Student: The target is a Cupin 2 conserved barrel domain-containing protein from Helotiales.

Target sequence: MTSSFPSTVRHITVNSPDGTSSFLDTPPPPTNSPNPLMQISYIYSNPANFSIAENTDLKYHESAPTTGPIRSFAPAGASTCVVLDFAPNPTGEEGFMHRTTTLDYVFIMDGELELALDSGEKRIVRKGDVVLQRECMHSWKNISKTEPARFAAVGLGTAGAVEGTMEFSKK

Starting minibinder: MRGKLLIRMFEKNKSGIEYELEIREAEDPRKAEIVLRNLETGKEHSIIVPKADAIVVAMSIMWAVRHMA

Modelled complex:
């Protein structure tokens, strides 16, 4: 990954048994790069029907990082939070057209990105824009040859198999 | 019997052959099945991975597909 963005810093709070809130001494988020143009930082994840009581959500999160990302893919009722960095794209590599069974809140934090849908429609989204992905067939592409881009996303797993999942053929 | 479809991806190799990748639930709820299908021939390959790894593995496979003849 050739991005020049600083690593994402997480600030995680914790409650003591007496109810006092403080900050956890939080290590950098784990990361992975599936290709030279992308880096995923894993911020937090929760199972369905999670609870803060007795730090059960934090214990779940702390136990999960080495098993990887339930966090980049949320099953029904669960959630993931990631930051995605896109390197500059001098050769104009396309994004991967894909669909997930999730509702995604995507917040563009820096740079510009092309969001393409299988209808053929495309939009350029910029810092400060918000995208709500409702199980869409889409791809993300950094359109800049020289500047990196970044978004944060929270993906919520849908009920899926009932009426929220659609199988699509591009042909 | 294949499990519930979670993610579908598409990619072409350098020869223009189109591939489809699916991530599906596996019998073990902490696992996922990744199916890669050559849409010209219909041949498919599948692997079982931890659910946590499935997206990164799938994207890495499709990156490889894009850059192979």
């Amino acid at each position: 990954m050739t991005s020049s963005f600083p690593s994402t810093v997480r600030h995680i709070t914790v409650n003591s048994p007496d109810g006092t809130s403080s900050f956890l001494d939080t290590p950098p988020p784990p990361t992975n790069s599936p290709n030279p143009l992308m880096q995923i930082s894993y911020i937090y994840s929760n199972p369905a029907n999670f609870s803060i009581a007795e730090n059960t959500d934090l214990k779940y999160h702390e136990s999960a990082p080495t098993t990887g990302p339930i966090r980049s893919f949320a099953p029904a009722g669960a959630s993931t939070c990631v930051v995605l960095d896109f390197a500059p794209n001098p050769t104009g590599e396309e994004g991967f057209m894909h669909r997930t069974t999730t509702l995604d809140y995507v917040f563009i934090m820096d740079g510009e990105l092309e969001l393409a849908l299988d209808s053929g429609e495309k939009r350029i989204v910029r810092k400060g824009d918000v995208v709500l992905q409702r199980e869409c067939m889409h791809s993300w592409k950094n359109i800049s040859k020289t500047e990196p881009a970044r978004f944060a996303a929270v993906g919520l797993g849908t009920a899926g198999a009932v009426e929220g999942t659609m199988e699509f053929s591009k042909k | 019997m294949r499990g519930k479809l979670l993610i579908r991806m598409f990619e072409k190799n350098k020869s223009g052959i189109e591939y489809e990748l699916e991530i599906r639930e596996a019998e073990d709820p902490r696992k996922a099945e990744i199916v890669l299908r050559n849409l010209e021939t219909g041949k498919e390959h599948s692997i079982i991975v931890p659910k946590a790894d499935a997206i990164v593995v799938a994207m890495s496979i499709m990156w490889a597909v894009r850059h192979m003849a």

All structures and binding changes here are computed predictions, not measurements.

Is binding impaired by Trp63Met in the binder?

Tutor: No, it's predicted to be preserved. On the binder's helix, tryptophan covers target Asn35, Pro36, Leu37, Glu93 and Phe96, while methionine reaches only Glu93 and Phe96. Binder Ser60 loses its hydrogen bond, but Met9 gains contact with target Phe96, which may compensate. The parent sequence keeps tryptophan.

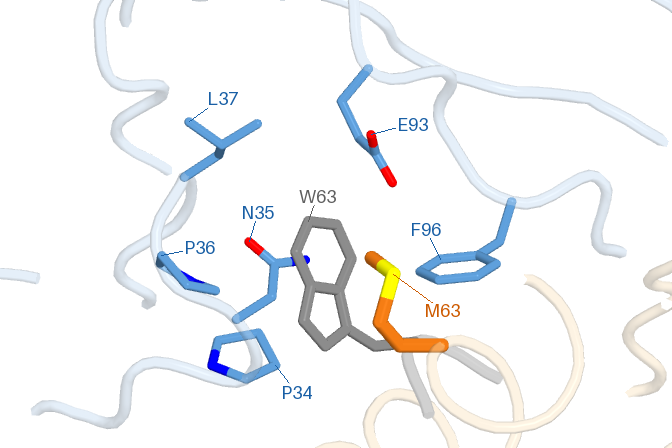
Trp63Met, with the old side chain gray, the new one orange, and target residues including Pro36, Glu93 and Phe96 blue. Each close-up shows one of several predicted models, with close polar atoms joined by dashes; the discussion ignores those that don't recur across predictions.

Student: Should Met62Val be considered a downgrade from the parent sequence?

Tutor: No, it's modelled as a lateral move. Both side chains rest against target Phe96, so a smaller hydrophobic group seems sufficient at this helix position. Methionine stays.

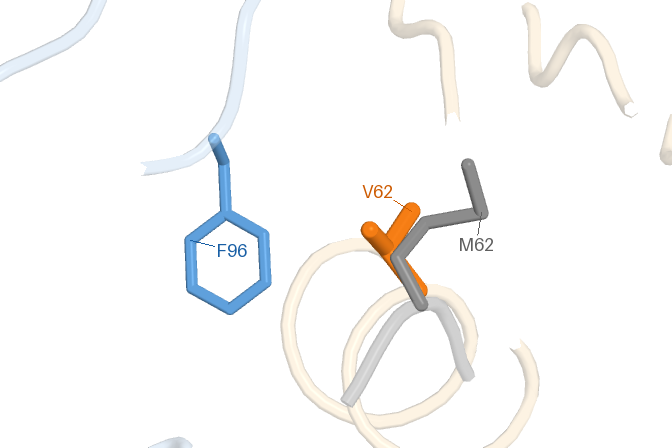
Met62Val beside target Phe96.

Student: I'm deciding whether to order the Arg8Asp, Met9Thr mutant. Does it bind better or worse?

Tutor: Far worse, by prediction. In the parent's first strand, Arg8 pairs backbone to backbone with target Arg99, and Met9 lies against target His98. The mutant cannot be placed reliably on the target. Charge reversal or lost hydrophobic bulk could be responsible, and neither substitution is kept.

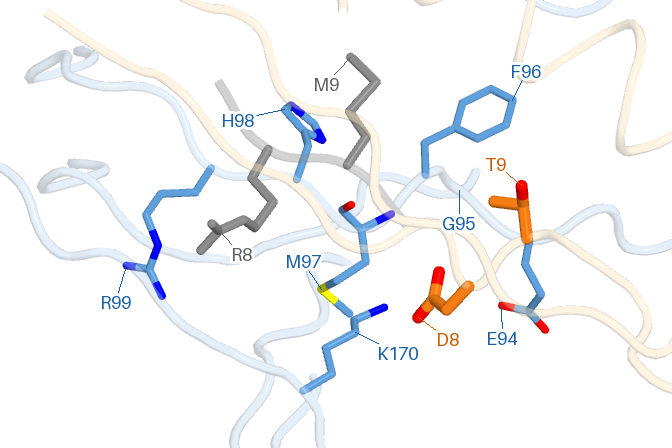
Arg8Asp and Met9Thr laid onto the parent's pose, near target Phe96, His98 and Arg99.

Student: Should I prioritize Lys51Asp when choosing which binders to make?

Tutor: Yes, predicted binding rises. Lysine on the helix only grazes target Pro69, whereas aspartate settles against target Ile70. Binder Leu5 and Met9 also pick up target Glu163 and Phe96, respectively. With target Arg71 nearby, a negative charge plausibly fits better than a positive one. This mutant becomes the parent sequence.

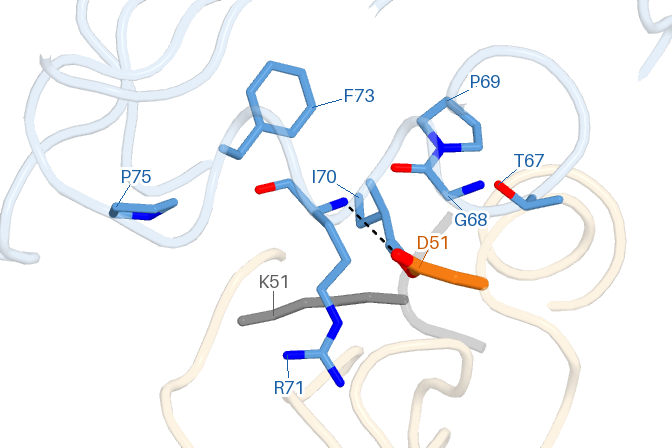
Lys51Asp near target Pro69, Ile70 and Arg71.

Student: Evaluate how Glu18Met affects this binder.

Tutor: It probably matches the parent sequence. Glutamate on the second strand has no steady partner in this parent, and methionine merely brushes target Phe168, apparently burying too little surface to help. Glutamate remains.

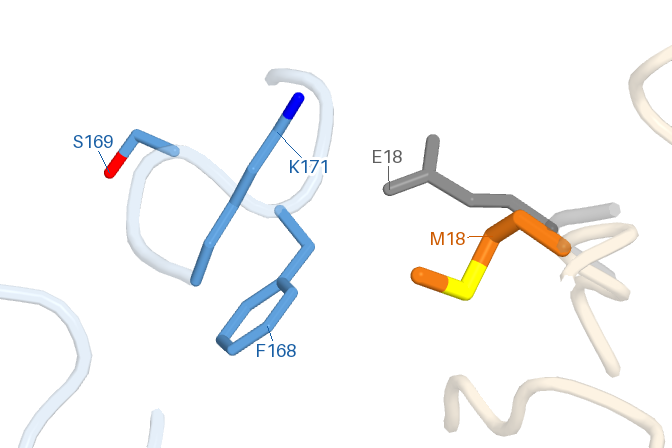
Glu18Met near target Phe168, Ser169 and Lys171.

Student: How does Ile7Val with Phe10Tyr stack up on binding?

Tutor: Ahead in the predictions, so both first-strand substitutions enter the parent sequence. Valine keeps isoleucine's contact with target Thr100 and adds Phe73. Tyrosine retains phenylalanine's backbone pairing with target Met97 and its packing against Met137, and also reaches target Thr165, Met166 and Phe168. It hydrogen-bonds to the Met166 backbone, presumably through its added hydroxyl. That is an appealing explanation, but the substitutions arrive together, so neither gets sole credit.

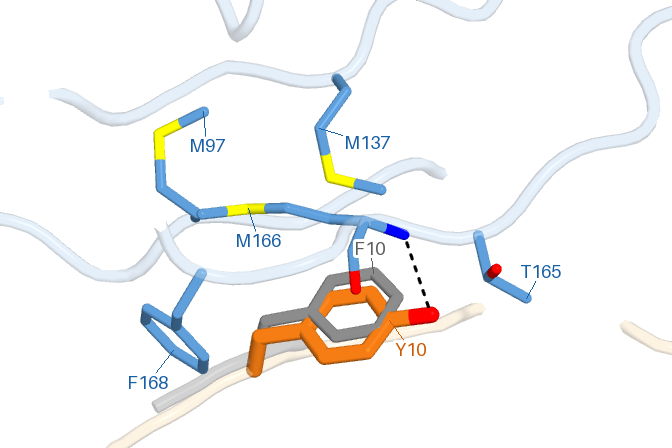
Phe10Tyr among target Met97, Met137, Thr165, Met166 and Phe168.

Student: Does Asp53Arg impair binding?

Tutor: No, computed binding holds steady. Aspartate on the helix hardly reaches target Ser72, while the longer arginine leans on target Thr67. Binder residues 51, 52 and 55 lose backbone hydrogen bonds to Ser72, perhaps cancelling any gain. The parent sequence is unchanged.

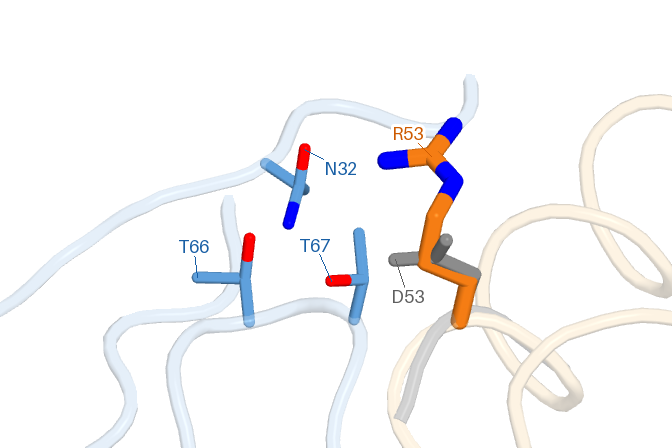
Asp53Arg near target Asn32, Thr66 and Thr67.

Student: Would Glu11Asp with Glu20Pro count as a downgrade?

Tutor: Yes, a predicted downgrade, so both are dropped. Binder position 11 trades packing against target Phe96 for a salt bridge with target Lys170. Position 20 loses a faint contact with target Thr165, and binder Tyr10 loses its hold on target Thr165 and Met166. Proline lacks a backbone amide hydrogen and may distort the second strand, though either substitution could be at fault.

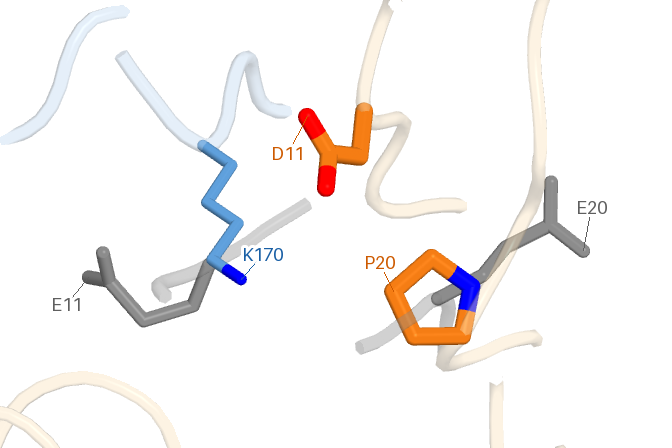
Glu11Asp and Glu20Pro with target Lys170, the old binder laid onto the new pose.

Student: If I order Tyr10Arg, should I expect better or worse binding?

Tutor: Worse; modelled binding drops. Arginine preserves the backbone pairing with target Met97 but gives up tyrosine's contacts with target Met137, Thr165, Met166 and Phe168. This largely nonpolar patch seems to suit an aromatic ring better than a flexible, charged chain. Tyrosine stays.

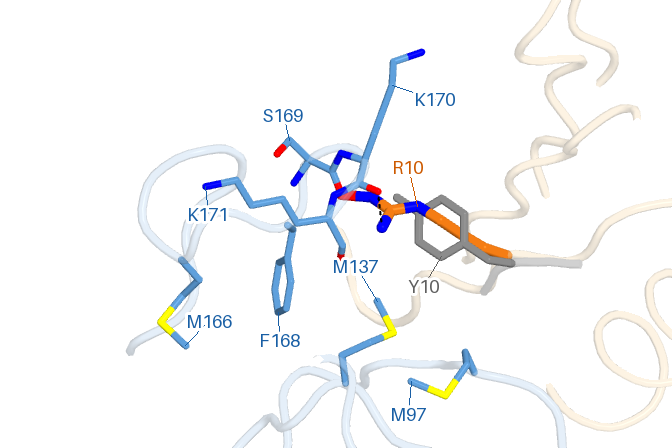
Tyr10Arg near target Met97, Met137, Met166 and Phe168.

Student: Does Ser60Met deserve priority?

Tutor: Not particularly; predicted binding is unchanged. Serine on the helix hydrogen-bonds to the backbone of target Pro34, and methionine packs against that proline instead. A polar contact seems to be exchanged evenly for a nonpolar one, and the parent keeps serine.

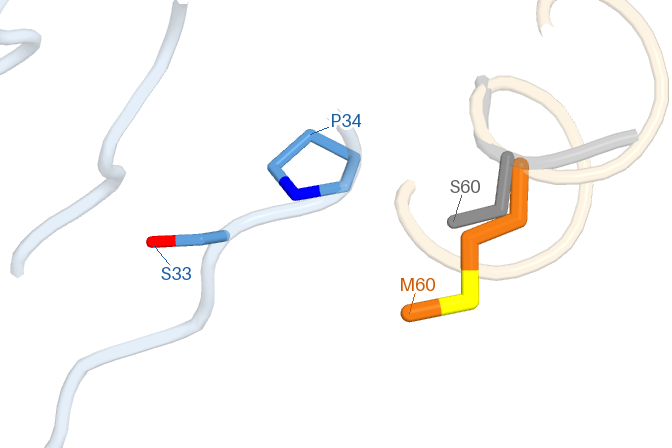
Ser60Met beside target Ser33 and Pro34.

Student: How would you evaluate Tyr10Ser with Pro29Trp against the parent sequence?

Tutor: It's expected to underperform, and isn't kept. Serine maintains the backbone bond to target Met97 but loses all of tyrosine's side-chain contacts. Tryptophan, at a previously unengaged loop position, only skims target Arg71. Losing the tyrosine ring is the likelier cause given Tyr10Arg, although this pair cannot prove it.

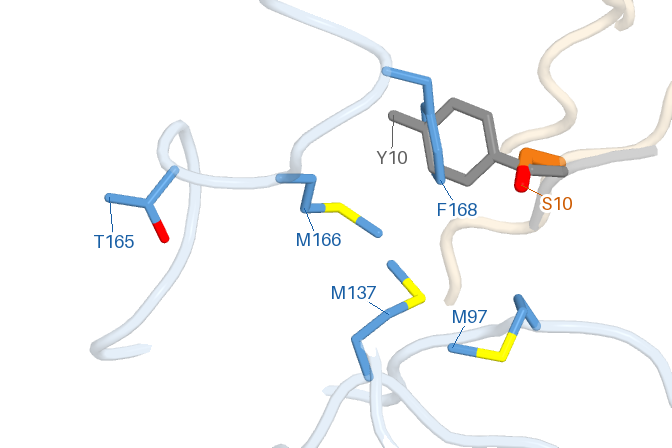
Tyr10Ser near target Met137, Thr165, Met166 and Phe168.

Student: Where does Lys4Phe stand relative to the parent sequence?

Tutor: Roughly level in predicted binding. Lysine in this binder loop hydrogen-bonds to the backbone of target Thr158 and touches Ala159. Phenylalanine forfeits the bond and lies against target Thr101 and Ala159. Binder Arg8 gains a salt bridge with target Glu163, while binder Tyr10 loses its bond to target Met166, so the shifts may balance. Lysine is retained.

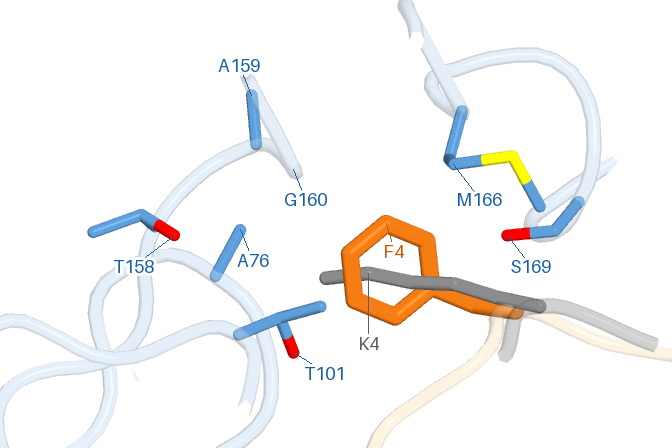
Lys4Phe near target Thr101, Thr158 and Ala159.

Student: Is binding impaired by Lys4Arg together with Ser60Arg?

Tutor: No, it's preserved in the model. Binder Arg4 bonds to the backbone of target Thr158, as lysine does, and to that of Ala159. Binder Arg60 shifts serine's hydrogen bond from target Pro34 to Ser33 while resting on Pro34. The helix loses backbone bonds to target Ser72. The arginines seem to do much the same jobs as before, and neither is adopted.

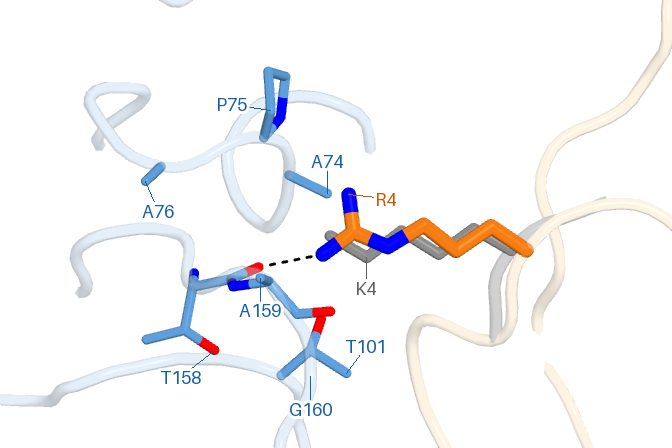
Lys4Arg near target Thr158, Ala159 and Gly160.

Student: I'd like to know whether Met9Tyr with Ala52Val is a downgrade.

Tutor: Yes, a large one by prediction. Tyrosine keeps methionine's contact with target His98 but loses Phe96. On the helix, alanine touches target Ile70 and bonds to Ser72, whereas valine moves against target Gly68 and Pro69 and pairs with the Ile70 backbone. Extra bulk at either site might unsettle the fit, so the cause stays open. Both are discarded.

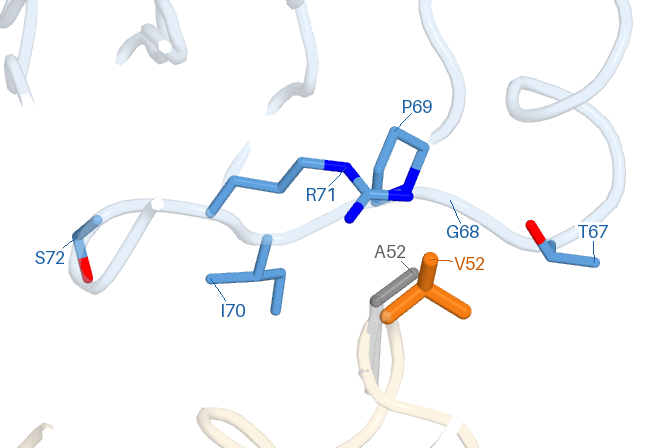
Ala52Val beside target Gly68, Pro69, Ile70 and Ser72.

Student: I'm considering ordering Glu11Gly. Does it bind better or worse than the parent sequence?

Tutor: Better; predicted binding improves, and glycine joins the parent sequence. Glutamate on the first strand lies against target Phe96, which glycine scarcely reaches. Binder Ala52 gains contact with target Pro69, but some contacts with target Phe168 and Ser72 disappear. These changes don't explain the improvement.

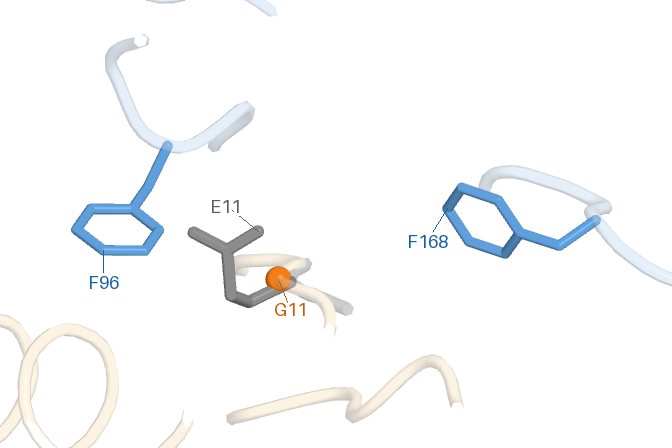
Glu11Gly with target Phe96 and Phe168.

Student: Should I prioritize Met9Trp with Arg66Glu?

Tutor: No, leave it out; computed binding falls steeply. Tryptophan touches target Phe96 and His98, as methionine does. On the helix, glutamate still meets Phe96 but loses arginine's salt bridge to target Glu93 and hydrogen bonds to the Glu94 and Gly95 backbone. Repulsion from this acidic loop is plausible, though tryptophan's bulk may also contribute.

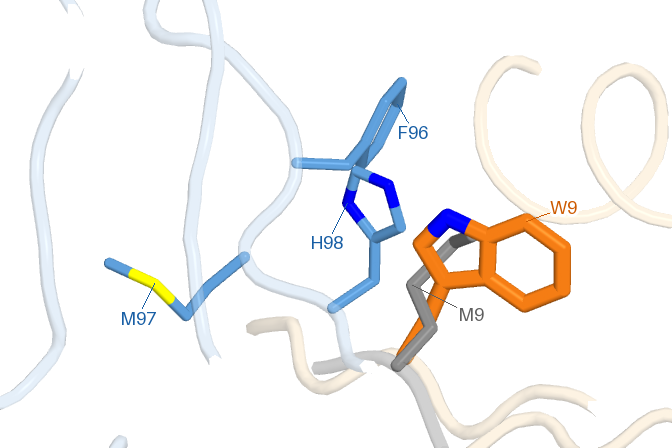
Met9Trp beside target Phe96, Met97 and His98.

Student: Assess Arg30Val against the parent sequence.

Tutor: It's expected to match the parent. Arginine in this binder loop has no lasting target contact, and valine only just reaches target Arg71. The position looks peripheral, and arginine stays.

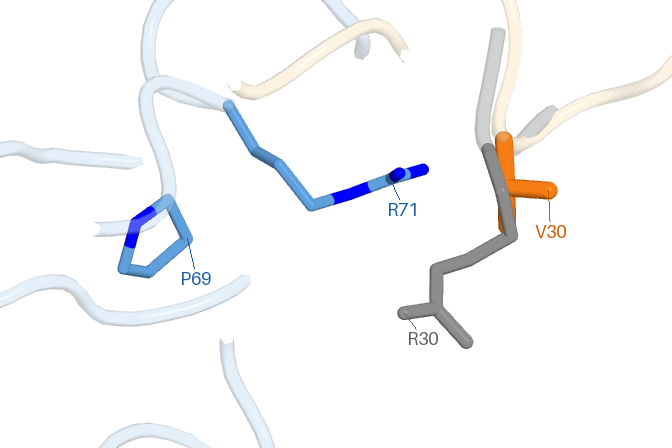
Arg30Val near target Pro69 and Arg71.

Student: How does Arg8His stack up on binding?

Tutor: Behind the parent sequence, the predictions say. Histidine keeps the backbone pairing with target Arg99 and the contact with Thr165, and even adds Phe168. However, binder Leu6 loses a backbone hydrogen bond to target Thr101. The shorter, stiffer side chain may seat the strand less well, and it isn't adopted.

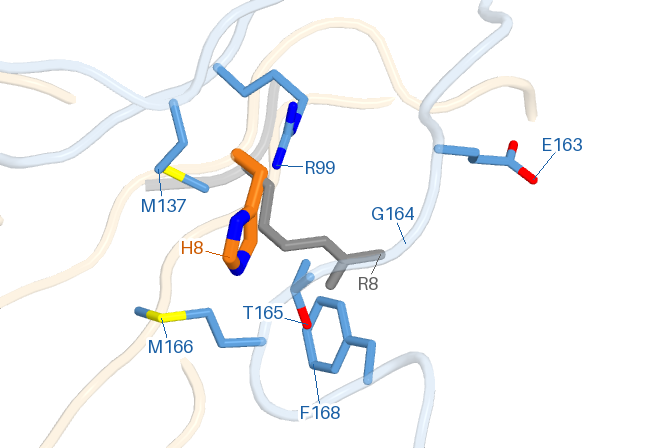
Arg8His near target Arg99, Thr165 and Phe168.

Student: Which design comes out best overall?

Tutor: The one carrying Ile7Val, Phe10Tyr, Glu11Gly and Lys51Asp. It has a confidently modelled interface and is predicted to bind far better than the start.

Its sequence: MRGKLLVRMYGKNKSGIEYELEIREAEDPRKAEIVLRNLETGKEHSIIVPDADAIVVAMSIMWAVRHMA

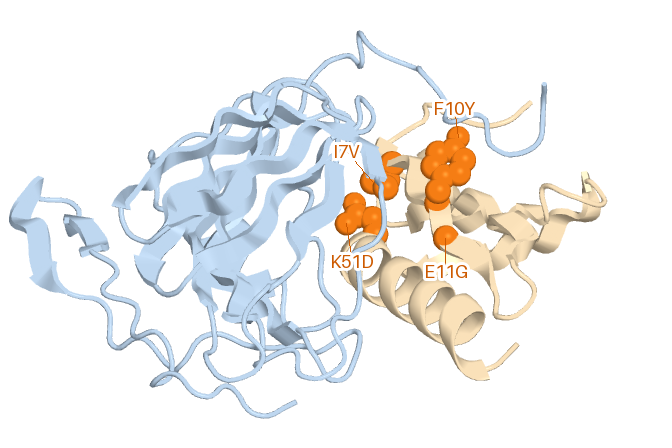
The whole final complex, with the target pale blue, the binder pale orange and side chains that differ from the start as orange spheres.

Student: What does this target want from a binder?

Tutor: The predictions favor a strand whose backbone at positions 6, 8 and 10 pairs with target Thr101, Arg99 and Met97. Along it, they favor a compact hydrophobic residue at 7, arginine at 8, methionine at 9 against target Phe96 and His98, and tyrosine at 10 against target Met137, Met166 and Phe168. Glycine is preferred at 11, for unclear reasons.

On the helix, they favor aspartate at 51, which forms a salt bridge with target Arg71 in the best design. That design also keeps Ala52 small, sets hydrophobic positions 55, 56, 59, 62 and 63 against the target's Phe73, Pro34 and Phe96 regions, and points Arg66 at target Glu93. Binder positions 4, 18, 30, 53, 60, 62 and 63 tolerate the substitutions tried.

The predictions argue against removing the binder's ring at 10 or putting histidine at 8. Replacing Met9, introducing an acid at 8 or 66, enlarging Ala52, and combining Asp11 with Pro20 also look risky, although that evidence comes only from paired substitutions.